Student: A lone tyrosine sits among the leucines and methionines of this helical site, on an AraC family transcriptional regulator from Pseudomonadaceae. What suits such a surface?

The target: MGSFARFQANVPCRHPAGHNSQMLKRIAALLSEAETLLRDDMQNAYAHVEQAMELLRQANACQSCSDRHCQGGLTHWQTRHLEQYIADNLAAPIRTCDLATELNLSSSHFSHAFKQTFGVTPLAYVARKRIEAARAMMLTTDQTLTQIAHAHGFCDQSHFTRTFRRETGLSPLLWRQRCATKAPAAAP

The starting minibinder: NLLLLIIRLLESIEENEEFRRDLIELREENGDGDDDDDQEEILEMIEMIDEIVKILVRMLIRILQ

In silico complex, binder last:
């Protein structure tokens, strides 16, 4: 009844792009051949169906393996879900436990899987995304640094400034002046 | 024998339909415009599963007639 059969096979899922599509094409070819054999060689038709079912299970296991703990990281769509959640909630507090809950994982399991996938901790990733969004806002609006800090989930301008310097190397004010000024003759 | 083949065809249809449902869920969660290459591959896989199921159903019908 349940469609979430957990395959704990230790098989690597590092195949070329389109590998599952190729396996499905092979499955269709096997079944087409089995169909032609139904009248003349039912035993061989059965064997083709068995082989097609085995290939389907391999394709399904490969997809599940890529999506869960086979490599110790997050799946592709878990990653997309988190990226969307973070982008939609940049102005609000984001805690590691909130992110783990979005994926129905423990905080410890989530933190390890996240670092395996992204190479940084969840909170470092969120800080980077907040600064990236703040930079875009600084270039497209005239809002004050205090307004920008609050729009991106920083508790005050001082916290924003320290994080901004850590991520970009410049204060927000200086960065805005240098990057927002697109003077044609500004080559020193 | 014939009964075993019928059972295996029914099982194969169910397993393909489960995979199809999983792929549809994946496509709906990702939205339409974010990763066009991934969306096209998922759609191609769904279409191939539909063809596979058609073949399985044709085989079953031929056996039962």
């Amino acid at each position: 009844m349940g469609s979430f059969a957990r395959f704990q096979a230790n098989v690597p899922c590092r195949h070329p792009a389109g590998h599952n599509s190729q396996m499905l094409k092979r499955i269709a070819a096997l079944l087409s051949e089995a169909e032609t054999l139904l009248r003349d060689d039912m035993q061989n038709a059965y064997a083709h169906v068995e082989q097609a079912m085995e290939l389907l299970r391999q394709a399904n296991a490969c997809q599940s393996c890529s999506d869960r703990h086979c490599q110790g990281g997050l799946t592709h769509w878990q990653t997309r879900h988190l990226e969307q959640y973070i982008a939609d909630n940049l102005a609000a507090p984001i805690r590691t436990c909130d992110l783990a809950t979005e994926l129905n994982l423990s905080s410890s399991h989530f933190s390890h899987a996240f670092k395996q996938t992204f190479g940084v901790t969840p909170l470092a990733y969120v800080a980077r995304k907040r600064i990236e969004a703040a930079r875009a806002m600084m270039l497209t609006t005239d809002q004050t640094l205090t307004q920008i800090a609050h729009a991106h989930g920083f508790c005050d301008q001082s916290h924003f400034t320290r994080t901004f310097r850590r991520e970009t190397g410049l204060s927000p004010l200086l960065w805005r002046q240098r990057c927002a000024t697109k003077a044609p003759a500004a080559a020193p | 024998n014939l009964l075993l083949l019928i059972i295996r065809l029914l099982e194969s249809i169910e397993e393909n339909e489960e995979f199809r449902r999983d792929l549809i869920e994946l496509r709906e969660e990702n939205g339409d415009g974010d990763d066009d290459d991934d969306q096209e591959e998922i759609l191609e896989m769904i279409e191939m599963i539909d063809e596979i199921v058609k073949i399985l159903v044709r085989m079953l019908i031929r056996i039962l007639q």

Tutor: Take the mutants in turn. Every structure and binding outcome here is computed, and none comes from an experiment. Edited positions are the binder's, and the residues they touch are the target's.

Student: Would I regret ordering I to N at position 52 with V to I at 57? I52 rests against L24, I27 and A28, while V57 has no lasting contact.

Tutor: Probably; predicted binding gets far worse. No reliable pose emerges, but a polar amide is likely a poor match for that hydrophobic patch.

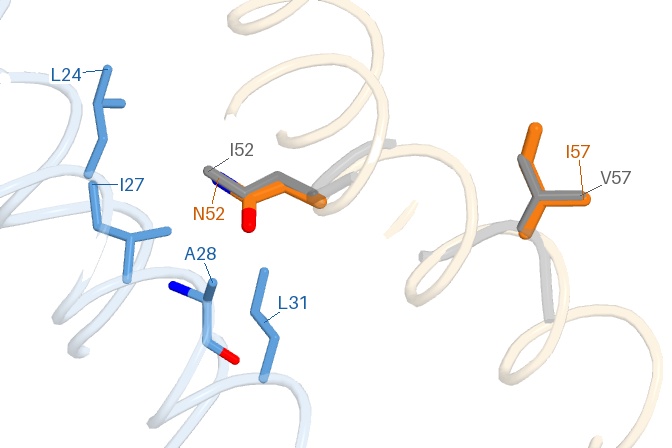
I to N at 52 and V to I at 57, overlaid on the earlier pose by target L24, I27, A28 and L31, with old side chains gray, new ones orange and target residues blue. These views use one predicted model apiece and draw its polar contacts as dashes; only those that persist from model to model count as bonds in the text.

Student: R8 lies against Y46 and M53, pairing with E50 near the like-charged R57, and I55 touches L31. Would R to L at position 8 with I to T at 55 leave binding unaffected?

Tutor: No, it is predicted to drop. L8 meets Y46, V49 and E50, and T55 meets L31 and E35. A polar threonine beside L31 may be the cost, though the edits aren't separated.

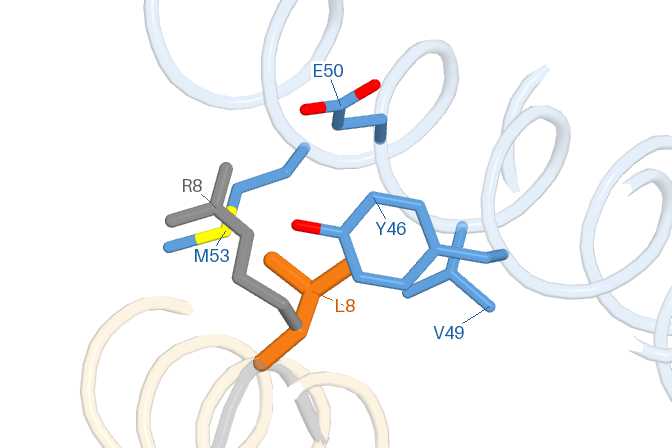
R to L at 8, with target Y46, V49, E50 and M53.

Student: Take R to W at position 8, E to I at 11 and R to Y at 62. R8 pairs with E50, E11 has no steady partner, and R62 pairs with E35 and touches L38. Which binds more tightly, this or the start?

Tutor: The start, by a wide predicted margin. The mutant has no trustworthy pose, so contacts can't explain why.

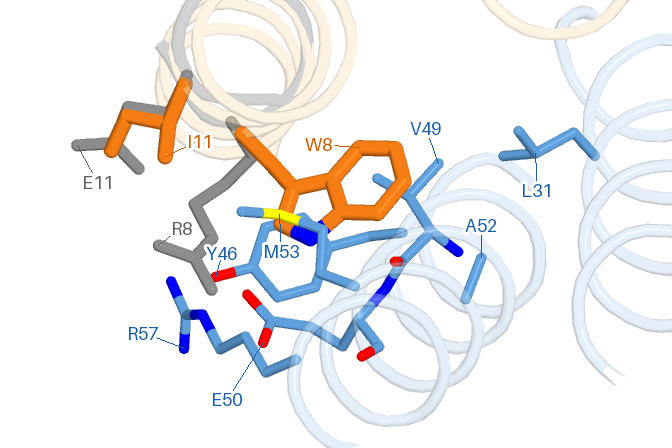
R to W at 8 and E to I at 11, overlaid on the earlier pose near target Y46, E50, M53 and R57.

Student: L5 touches M42 and Y46, and E15 forms a salt bridge with R57. Would I regret L to Y at position 5 with E to Q at 15?

Tutor: Probably; computed binding falls sharply, with no dependable pose. Burying a hydroxyl or losing the charge pair could be responsible. The start remains the working design.

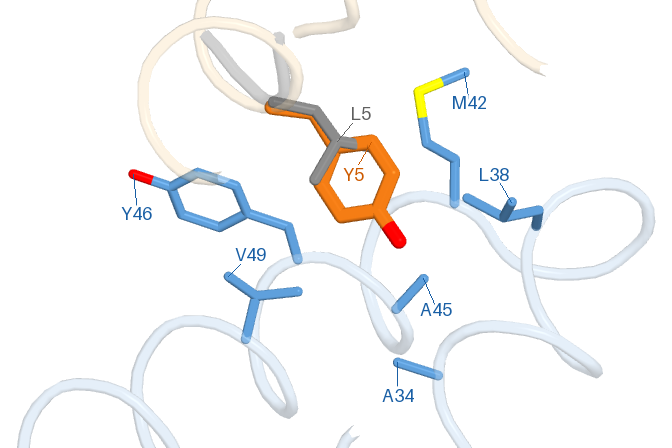
L to Y at 5, overlaid on the earlier pose near target L38, M42 and Y46.

Student: S12 touches M53, and F19 touches L56 and N60. Is binding indifferent to S to F at position 12 with F to M at 19?

Tutor: No, it is predicted to rise, and both edits enter the working design. The pose shifts, with F12 reaching I27, L31, A52, M53 and L56, while M19 only grazes the target. The new ring probably fills a hydrophobic hollow between target helices that serine leaves empty.

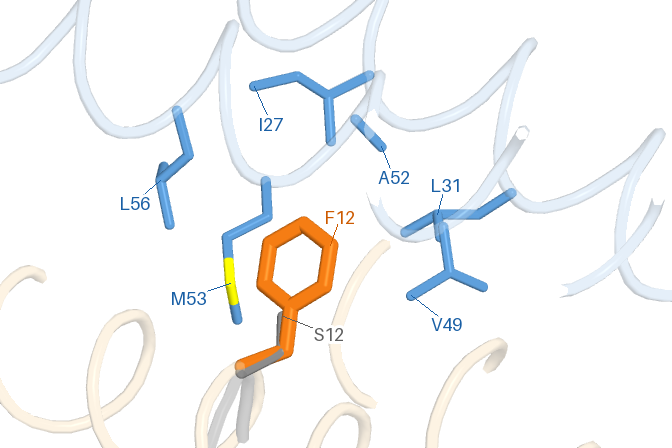
S to F at 12, with target I27, L31, V49, A52, M53 and L56.

Student: R8 now touches Y46 and pairs with E50; R62 touches L38 and pairs with E35. How does R to L at position 8 with R to Y at 62 compare with the working design?

Tutor: The mutant is predicted to bind more tightly, so both edits stay. L8 covers Y46, V49, E50 and M53, and Y62 lies against L38 and R39. Nonpolar packing apparently outweighs the lost salt bridges, which casts suspicion on T55 in the earlier L8 mutant.

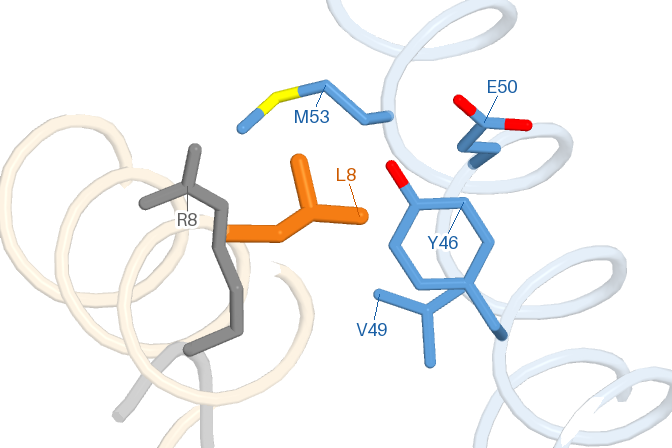
R to L at 8, with target Y46, V49, E50 and M53.

Student: Would I regret E to M at position 15 with D to E at 38? E15 touches M53 and pairs with R57; D38 has no steady contact.

Tutor: Not really; predicted binding is about the same, and neither is kept. M15 meets M53 and L56, perhaps trading the salt bridge for packing of similar worth.

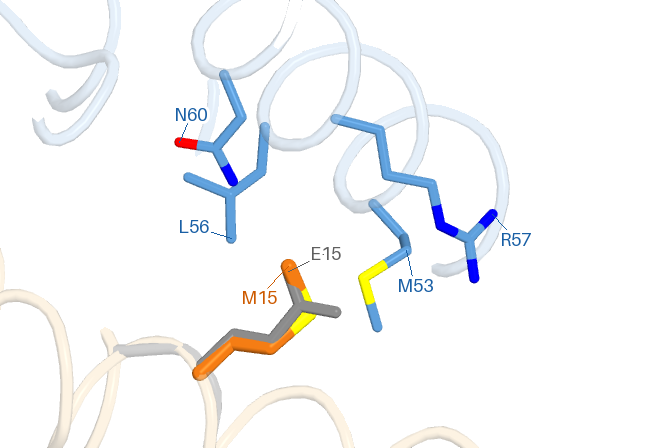
E to M at 15, with target M53, L56, R57 and N60.

Student: Is it true that L to E at position 10 with L to M at 26 leaves binding unaffected? Neither leucine steadily touches the target.

Tutor: Yes, essentially, in the predictions, so the working design stands. E10 still has no partner, while M26 reaches S107, S108 and S111. These small polar residues probably offer methionine little.

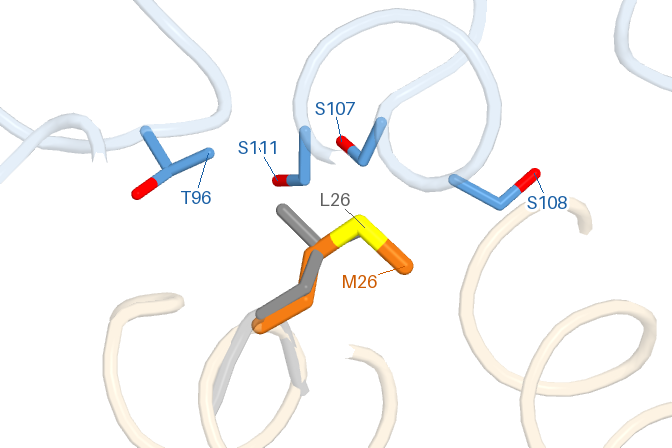
L to M at 26, with target T96, S107, S108 and S111.

Student: E15 still meets M53 and R57, and N30 has no regular partner. Which binds better, E to Q at position 15 with N to S at 30, or the working design?

Tutor: Neither; they are predicted to be equivalent, and nothing changes. Q15 touches L56. The salt bridge again seems dispensable, suggesting that Y5 is the trouble in the earlier Q15 mutant.

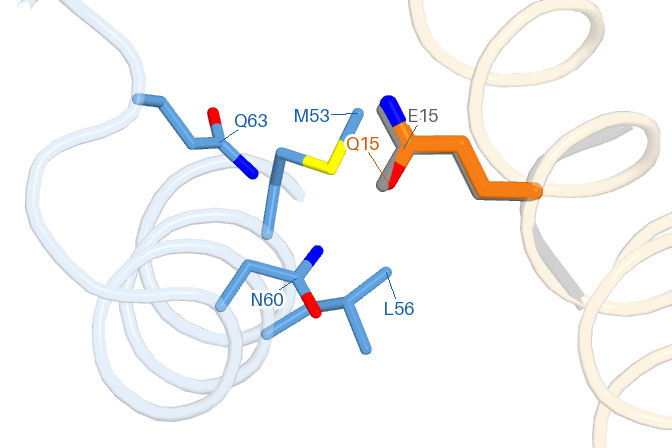
E to Q at 15, with target M53, L56, N60 and Q63.

Student: I52 nestles among L24, I27, A28 and L31, and I63 touches L38. Would I regret I to Y at position 52 with I to M at 63?

Tutor: Probably; modelled binding is much weaker. M63 keeps L38. Y52 keeps its neighbors, adds L56 and hydrogen-bonds to the L24 backbone. But the pose shifts, binder F12 loses I27, and binder E44 loses S21 and K25. The ring may be too bulky here.

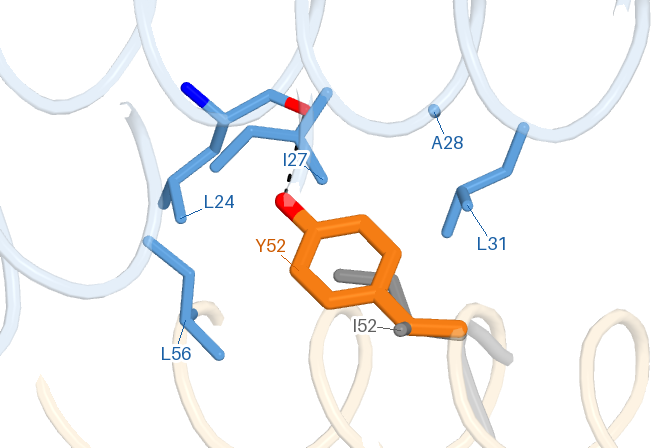
I to Y at 52, with target L24, I27, A28, L31 and L56.

Student: Would binding be unaffected by D to E at position 38, M to N at 45 and I to N at 52? D38 lacks a partner, M45 touches N20, S21 and L24, and I52 holds its hydrophobic patch.

Tutor: No, it is predicted to drop steeply, leaving no convincing pose. Both asparagines plausibly remove nonpolar cover from target L24.

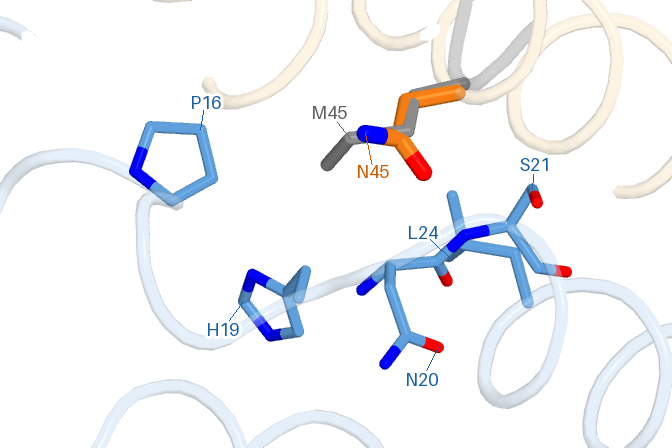
M to N at 45, overlaid on the earlier pose near target N20, S21 and L24.

Student: Compare F to Y at position 12 plus M to I at 45 with the working design. F12 occupies the hollow from I27 to L56, and M45 lies along N20, S21 and L24.

Tutor: The working design is expected to bind far more tightly. Y12 hydrogen-bonds to the backbone of A52 and M53 but loses I27 and V49. I45 retains only L24, and binder E44 loses its polar links. The hydroxyl may pull the ring out of place, though either edit could be responsible.

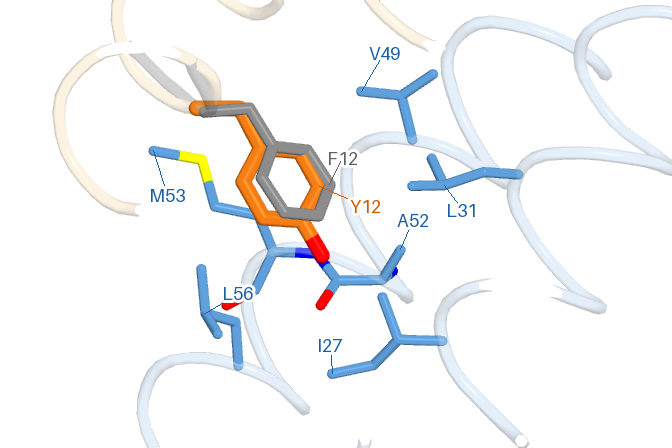
F to Y at 12, with target I27, L31, V49, A52, M53 and L56.

Student: Would I regret just M to N at position 45 and I to N at 52, where both old residues touch L24?

Tutor: Probably; predicted binding is again far worse, without a settled pose. The loss therefore doesn't require the edit at 38.

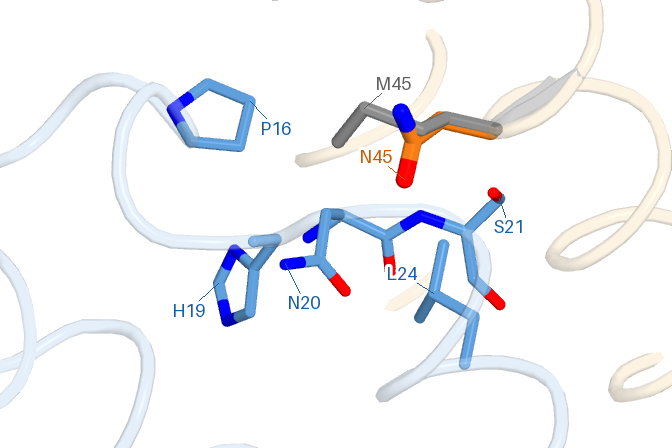
M to N at 45, overlaid on the earlier pose near target H19, N20, S21 and L24.

Student: Does binding hold steady with L to M at position 26, N to A at 30 and I to N at 52? Only I52 has lasting contacts, from L24 to L31.

Tutor: No, it falls heavily in the predictions. The pose shifts, and none of the new residues holds a contact. Since edits at 26 and 30 are tolerated in other mutants, N52 is the likeliest cause.

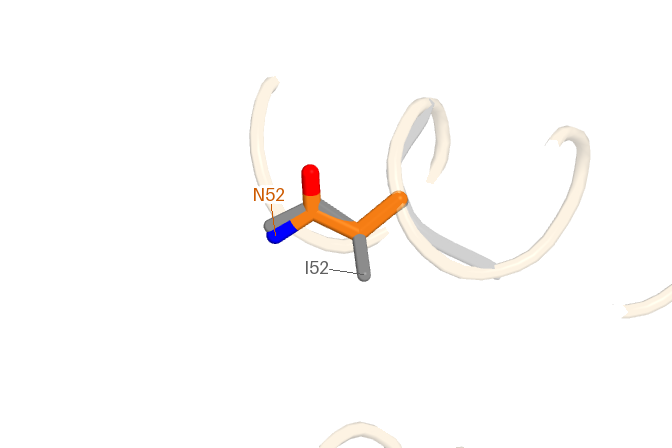
I to N at 52, with no target residue close enough to draw.

Student: L5 touches Y46 and V49, I49 touches L24, and I63 touches L38. Which binds more tightly, the working design or L to F at position 5, I to T at 49 and I to L at 63?

Tutor: The mutant, by prediction, and it becomes the working design. F5 spans L38, M42, A45, Y46 and V49, L63 adds M42, and T49 only brushes L24. Fuller packing around target M42 may explain the gain, though no edit is isolated.

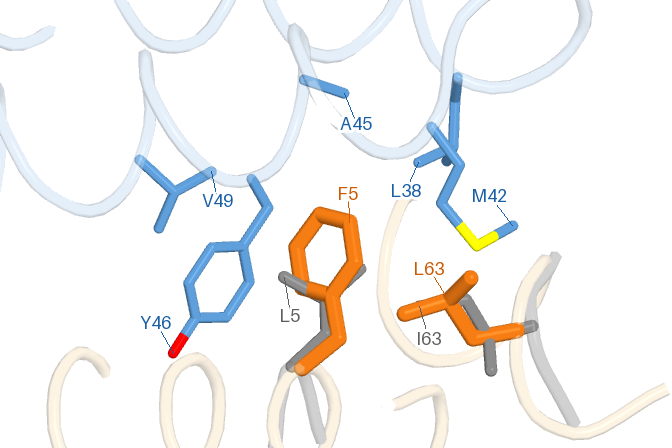
L to F at 5 and I to L at 63, with target L38, M42, A45, Y46 and V49.

Student: Would I regret E to R at position 17 with M to F at 19? E17 has no steady contact; M19 now touches L24, L56 and A59.

Tutor: Not really; computed binding hardly changes, and neither is kept. R17 finds no partner, while F19 adds N60 and Q63, polar neighbors that probably do little for a ring.

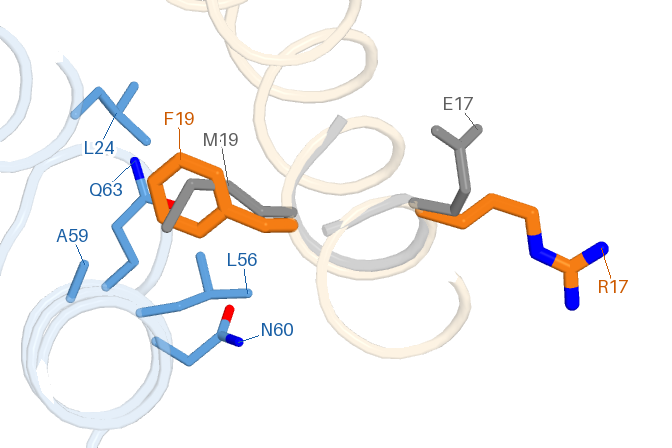
M to F at 19 and E to R at 17, with target L24, L56, A59, N60 and Q63.

Student: Which design is best overall?

Tutor: The one carrying F5, L8, F12, M19, T49, Y62 and L63. It has a confidently modelled interface and is predicted to bind far better than the start.

Its sequence: NLLLFIILLLEFIEENEEMRRDLIELREENGDGDDDDDQEEILEMIEMTDEIVKILVRMLIYLLQ

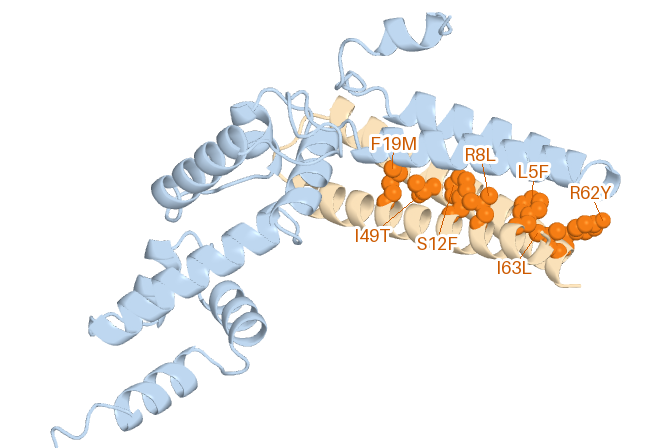
The whole final complex, with the target pale blue, the binder pale orange and side chains that differ from the start as orange spheres.

Student: So what does this target want?

Tutor: The predictions favor well-fitted hydrophobic side chains on both binder helices. On the first, that means phenylalanine at 5 and leucine at 8 around target Y46, and phenylalanine at 12 between target L31 and M53. On the second, it means methionine at 45 and isoleucine at 52 over target L24, with tyrosine at 62 and leucine at 63 against target L38. Binder positions 15 and 19 are more forgiving.

Although the edits come in groups, the predictions argue against asparagine or tyrosine at 52 and, less certainly, tyrosine at 5 or 12 and threonine at 55. They favor preserving the nonpolar fit over gaining a hydrogen bond that disturbs it.